Client: The target is small ribosomal subunit protein bS20 from Prochlorococcus marinus subsp. pastoris.

Target sequence: MANNKSAKKRIQVAERNRLVNKSYKSTVRTLTKKTLANCEKYKQEPNSDNKDLVLVSVNQAFSLIDKAVKKNVLHKNNGANKKSKINKVVKDFLTSK

Starting minibinder: SPEKMVADGRRALKEIRESKASRGDIIFEIEKAILEMELDIDELEDLRDDGKITDAQANEAIAILKELIAELKAIKAELQQ

Folding the sequences together gives this model.
């Protein structure tokens, strides 16, 4: 005799989790692209306001990645890798003249 | 679109190869381009998995973007020597 109610609930939970995961991934992509755009703006006009835009957008992206890892949307190794790649671009940019 | 992502990636590589900017500026443009292409690959995988583009469209664009990333990494490594 099949346990269809338990299997149906697992399918509904899996689909909800998939949609939540896609939402986090999409927002991380958006914040990362915003960070890259802010880096380009700072390169063209290096001033404290544009530097703050870079730092704010980096912090937003890192905060969302950390939240995604905490909620098991991203594996911690995947989260660390994404943060490392963003940080590398931002640090190389902010330390170049 | 996958075609636009590939075209943008090819243009970025061409502009980097022809650039007369400083070494530091070129390295920055390389790192930015690589990260953008990696984000595009992630998006292509999502679009393929959702059935919004065909597997052939996605896999072809992903393969090209990965080749472009490899070329950019090689240029960066040469510049950092």
């Amino acid at each position: 005799m099949a346990n269809n109610k338990s299997a149906k609930k697992r399918i509904q939970v899996a689909e909800r989790n998939r949609l939540v995961n896609k939402s986090y991934k999409s927002t991380v992509r958006t914040l990362t692209k915003k960070t890259l755009a802010n880096c380009e703006k700072y390169k063209q006009e290096p001033n404290s306001d544009n530097k703050d835009l870079v730092l704010v957008s980096v912090n937003q992206a890192f905060s969302l990645i950390d939240k995604a890892v905490k909620k098991n949307v991203l594996h911690k190794n995947n989260g660390a890798n994404k943060k490392s790649k963003i940080n590398k671009v931002v640090k190389d940019f902010l330390t170049s003249k | 679109s996958p075609e636009k992502m590939v075209a943008d990636g090819r243009r970025a590589l061409k502009e980097i190869r022809e650039s007369k900017a400083s070494r530091g500026d070129i390295i920055f443009e390389i790192e930015k381009a690589i990260l953008e292409m990696e984000l595009d690959i992630d998006e292509l995988e999502d679009l393929r998995d959702d059935g919004k583009i065909t597997d052939a469209q996605a896999n072809e664009a992903i393969a090209i973007l990965k080749e472009l990333i490899a070329e950019l990494k090689a240029i960066k490594a040469e510049l950092q020597q």

Consultant: Every structure and outcome here reflects a computed view of the interface, with nothing measured in a lab.

Client: Binder L39, on helix 2, rests against target R29, T32 and K33. Is L39->V predicted to bind better, worse or the same?

Consultant: Better, so this design becomes the incumbent. Valine keeps those neighbors, and binder D42 gains packing and a salt bridge with target R29. The shorter side chain may let the helix settle closer.

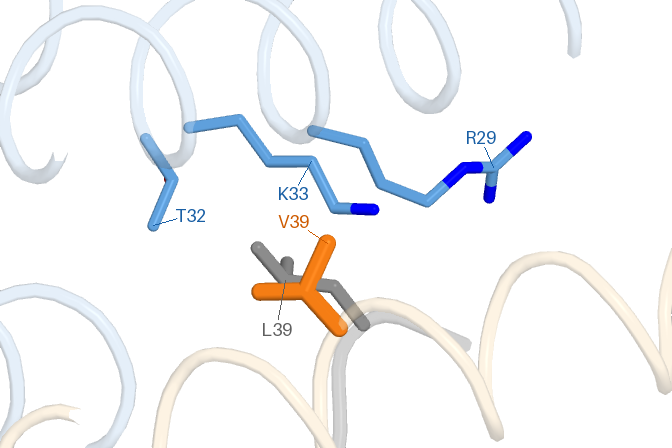
L39->V beside target R29, T32 and K33, with the old side chain gray, the new one orange and target residues blue. The close-ups each come from a single predicted structure, whose polar contacts are dashed; the text follows the consensus of the predictions, so the two can differ.

Client: Binder D42 now pairs with target R29. Does D42->Y weaken predicted binding?

Consultant: Yes, severely, and no reliable bound arrangement emerges. Trading a small acid for a bulky neutral ring probably sacrifices the salt bridge and may crowd the site.

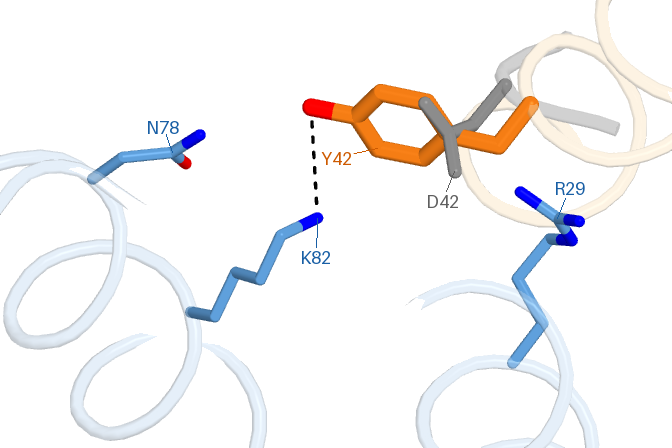
D42->Y with target R29, N78 and K82.

Client: Binder L35 nestles among target T32, L36, K85, I86 and V89. True or false: L35->N strengthens modelled binding.

Consultant: False; predicted binding gets far weaker, and the binder's placement becomes uncertain. A polar amide likely makes a poor replacement for leucine in this largely hydrophobic patch.

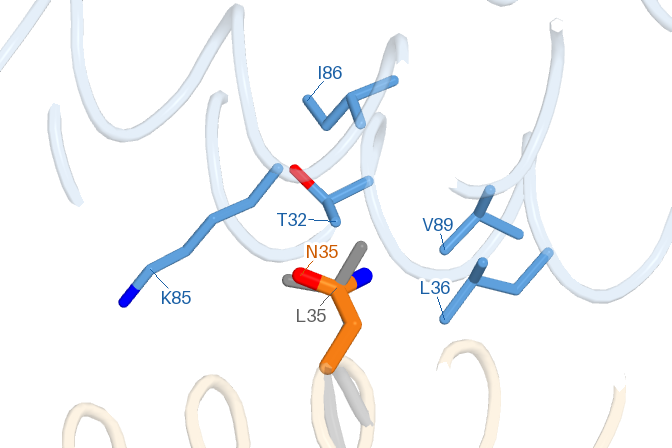
L35->N laid onto the earlier design's pose, with target T32, L36, K85, I86 and V89.

Client: Binder E43 lies against target R29. With E43->D, would you expect a stronger or weaker binder?

Consultant: Much weaker in the prediction, with no trustworthy complex to inspect. The charge is unchanged, which suggests that glutamate's extra length matters for reaching target R29.

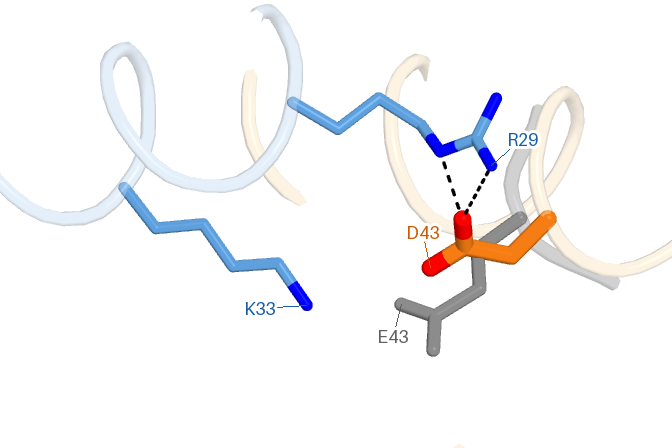
E43->D with target R29 and K33.

Client: Binder V39 touches target R29, T32 and K33. Is V39->W predicted to be better, worse or the same as the incumbent?

Consultant: Far worse, and the binder has no convincing placement. With valine favored over both leucine and tryptophan, room here appears limited.

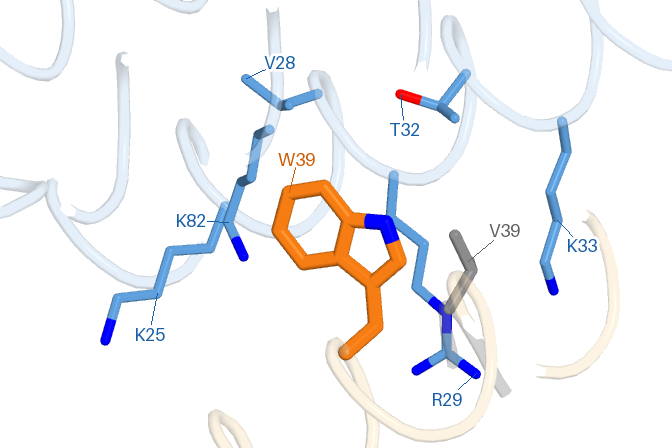
V39->W amid target residues including R29, T32 and K33.

Client: Binder D46 forms salt bridges with target K25 and R29. Is D46->A expected to weaken binding?

Consultant: Yes, predicted binding falls sharply, leaving the geometry unresolved. Alanine has no charge to offer these basic residues, which is the likely cost.

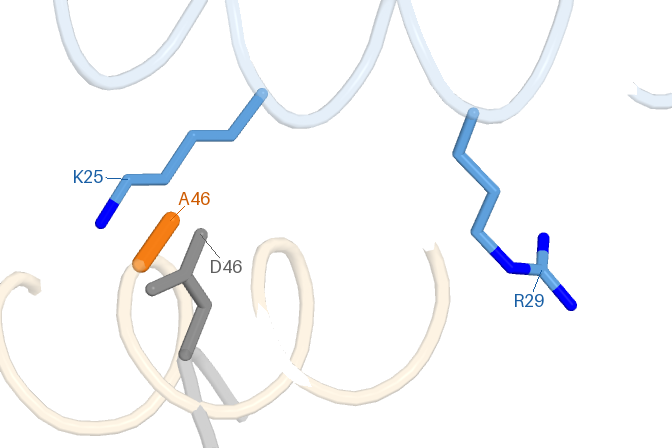
D46->A with target K25 and R29.

Client: Binder K32 leans on target L36. True or false: K32->H strengthens predicted binding.

Consultant: False; it is modelled as much weaker, without a dependable docking position. Histidine may lack the flexible reach to cover target L36, and it is mostly uncharged, so offers little to nearby target E40.

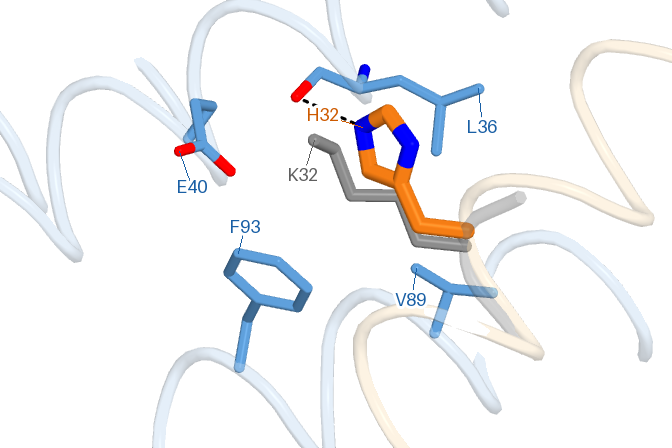
K32->H with target L36, E40, V89 and F93.

Client: Back to binder L35, surrounded by target T32, L36, K85, I86 and V89. Would you expect L35->K to give a stronger or weaker binder?

Consultant: A far weaker one, as computed, with no clear way of docking. Lysine would put a charge among hydrophobic groups and close to target K85, both probably unfavorable.

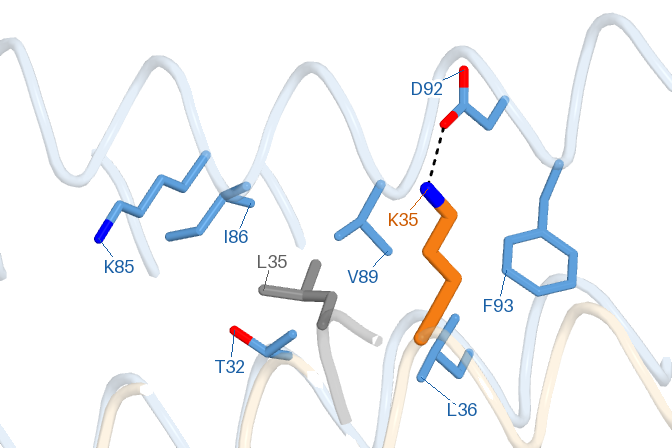
L35->K amid target residues including L36, K85, I86 and V89.

Client: D46->Q replaces the binder acid that pairs with target K25 and R29. Is the prediction better, worse or the same?

Consultant: Much worse, and the complex is too uncertain to read. Glutamine can form hydrogen bonds, yet fares badly as alanine does, so polarity alone seems insufficient.

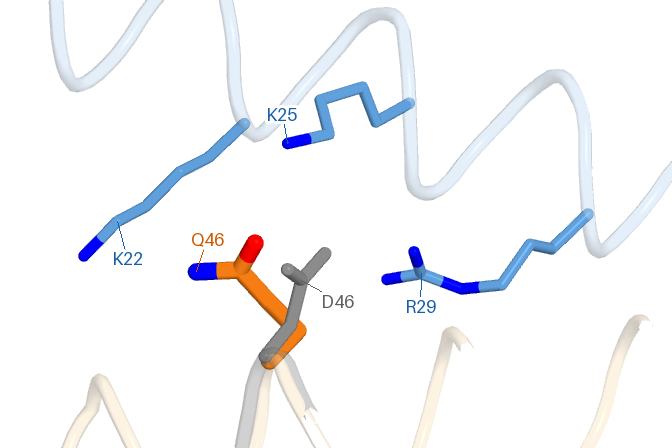
D46->Q superimposed on the earlier design's pose, with target K22, K25 and R29.

Client: Binder E38 lies along target K85 and forms a salt bridge with it. Does E38->Q weaken modelled binding?

Consultant: Yes, greatly. Glutamine still touches target K85, but the salt bridge disappears, and binder D42 loses its packing and pairing with target R29. Since the two side chains are similar in size, charge is probably what counts.

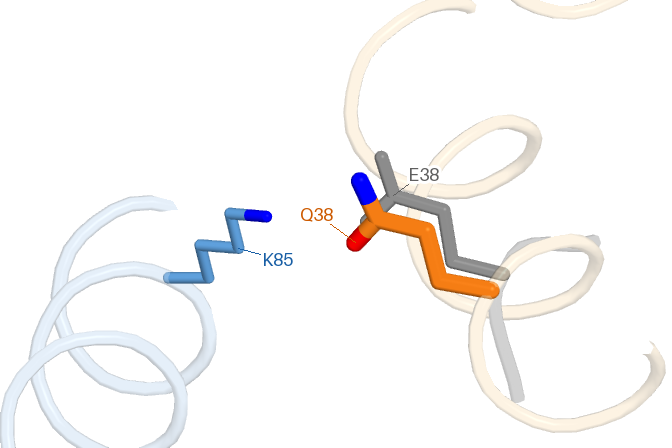
E38->Q with target K85.

Client: Binder E31 contacts target K88 and sits near the like charge of target D92. True or false: E31->D strengthens predicted binding.

Consultant: True, predicted binding improves, and the substitution joins V39 in the incumbent. Aspartate loses the contact with target K88 and remains near D92, while binder D25 now touches target K43. These contacts do not clearly explain the gain.

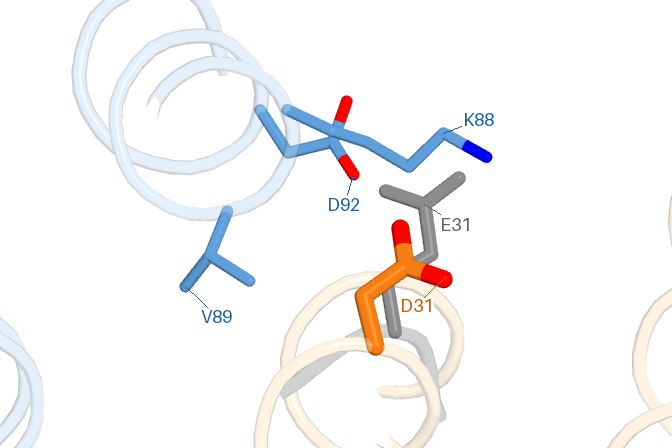
E31->D with target K88, V89 and D92.

Client: Binder E36 rests on target L36. With E36->K, would you expect a stronger or weaker binder?

Consultant: Neither; predicted binding is comparable, so the incumbent keeps E36. Lysine only grazes target L36, while salt bridges appear from binder K32 to target E40 and from binder E43 to target K33. Tolerance of a charge reversal suggests a peripheral position, though gains and losses may also cancel.

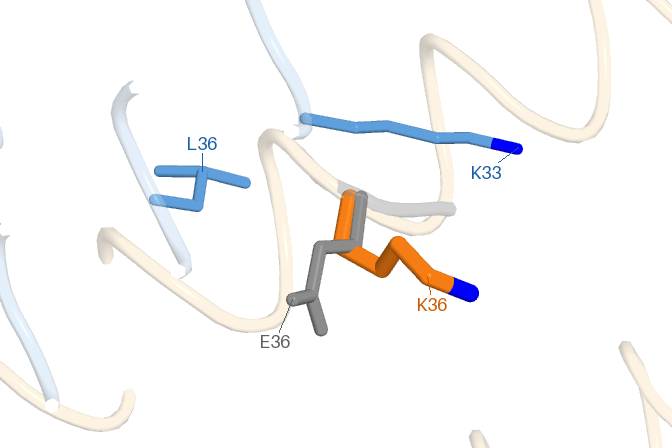
E36->K with target K33 and L36.

Client: In this incumbent, binder D46 pairs with target R29. Is D46->L predicted to bind better, worse or the same?

Consultant: Far worse, with no credible bound structure. Small, polar and hydrophobic replacements all fare badly here, pointing to their shared loss of negative charge.

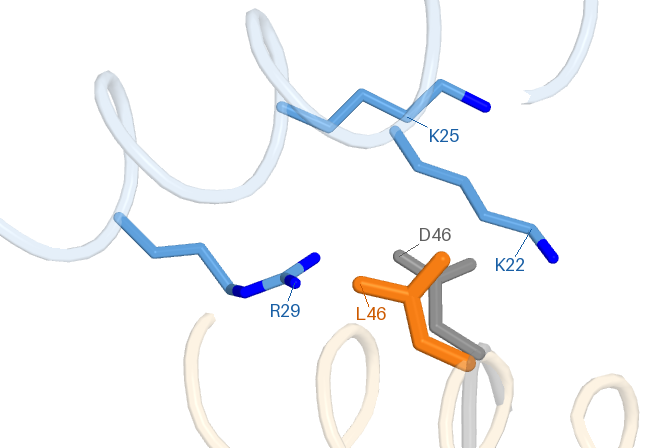
D46->L laid onto the earlier design's pose, with target K22, K25 and R29.

Client: Binder L35 still meets target T32, L36, K85, I86 and V89. Does L35->I weaken computed binding?

Consultant: Yes, by a wide margin. Isoleucine retains only target L36 and K85, and binder K52 ends up near the like charge of target K22. Hydrophobicity alone appears inadequate: branching closer to the backbone probably keeps isoleucine from filling the patch as leucine does.

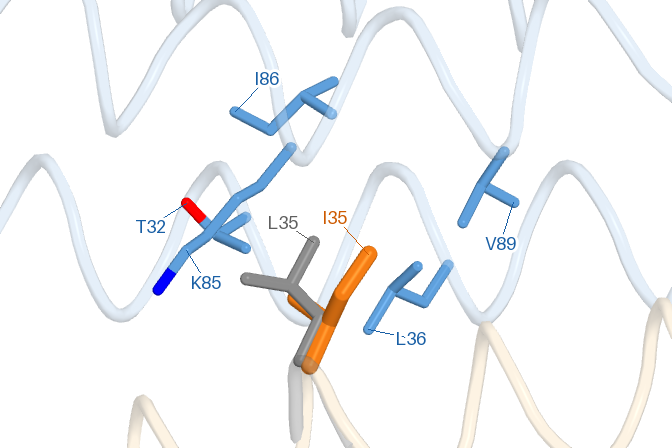
L35->I with target T32, L36, K85, I86 and V89.

Client: Binder K32 lies across target L36. True or false: K32->E is predicted to strengthen binding.

Consultant: False; modelled binding gets much weaker, and the binder's position is in doubt. Glutamate could repel target E40. Together with the histidine design, this suggests a need for a long, positive side chain.

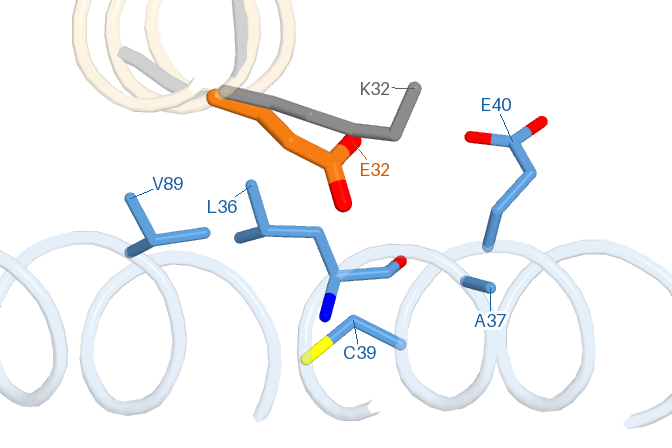
K32->E superimposed on the earlier design's pose, with target residues including L36, E40 and V89.

Client: Binder F28 presses against target C39, K43, V89 and F93. If F28->A is made, would you expect a stronger or weaker binder?

Consultant: Stronger, by prediction, and A28 joins D31 and V39 in the incumbent. Alanine touches target D92 and F93. Binder E29 now reaches target F93, binder K32 meets target V89, and binder D31 forms a salt bridge with target K88. Removing the ring may let its neighbors fit more closely.

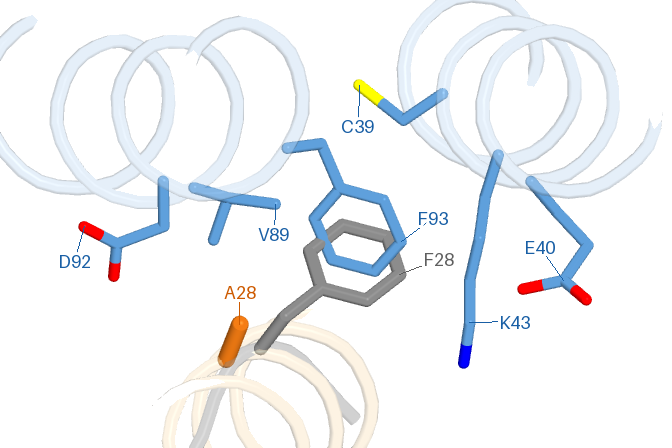
F28->A with target C39, E40, K43, V89, D92 and F93.

Client: With A28 in place, binder L35 contacts target T32, L36, K85 and I86. Is L35->K predicted to be better, worse or the same in this setting?

Consultant: Far worse again, with no reliable placement, so leucine stays. The changes nearby apparently do not make this patch hospitable to a positive charge.

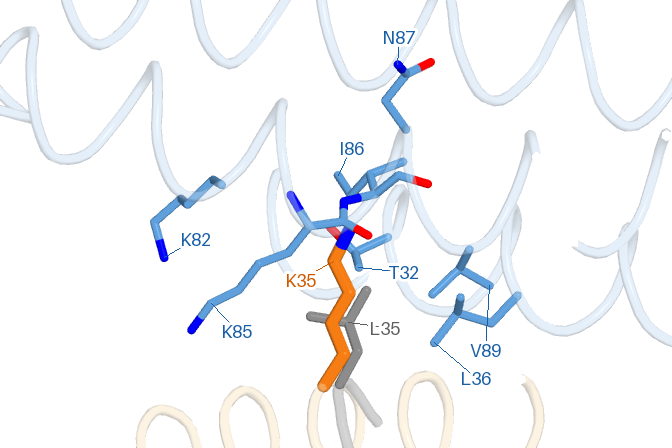
L35->K laid onto the earlier design's pose, with target residues including T32, L36, K85 and I86.

Client: Which design comes out best overall?

Consultant: The one carrying F28->A, E31->D and L39->V. It is predicted to bind far better than the starting design, and its interface is modelled with confidence.

Final sequence: SPEKMVADGRRALKEIRESKASRGDIIAEIDKAILEMEVDIDELEDLRDDGKITDAQANEAIAILKELIAELKAIKAELQQ

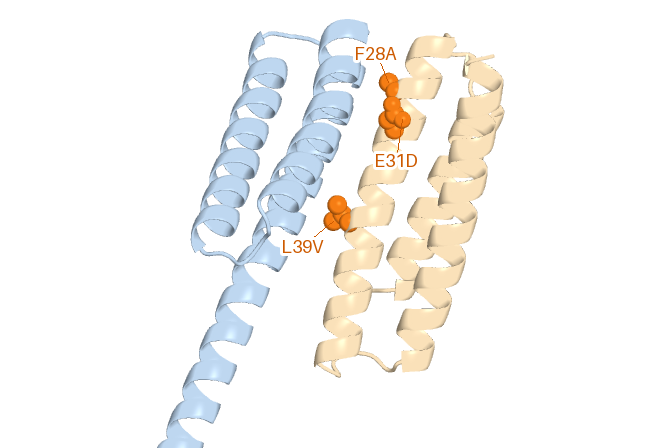
The whole final complex, with the target pale blue, the binder pale orange and side chains that differ from the start as orange spheres.

Client: What does this target want from a binder?

Consultant: The predictions favor a helix with a closely fitting hydrophobic anchor and acids facing the target's basic residues. On binder helix 2, that anchor is L35, against target T32, L36, K85 and I86. On either side, smaller residues do better: valine at binder position 39 and alanine at 28.

Among the binder's acids, they favor E38 for target K85, D42 and E43 for target R29, and D46 for target R29 and a neighboring lysine, K22 in the final design. Aspartate is preferred at binder position 31, where it ends up paired with target K88. Binder K32 supplies the opposite charge for target E40 while covering target L36, V89 and F93. Binder E29, D40 and D50 also pair with target K43, K33 and R18 respectively, though no substitution tests their importance. Binder position 36 accepts either glutamate or lysine.

The predictions argue against neutralizing binder positions 38, 42 or 46, shortening E43, putting a large ring at 39, or exchanging K32 for histidine or an acid. At binder position 35, they disfavor polar and positive side chains, and even leucine's isomer, isoleucine.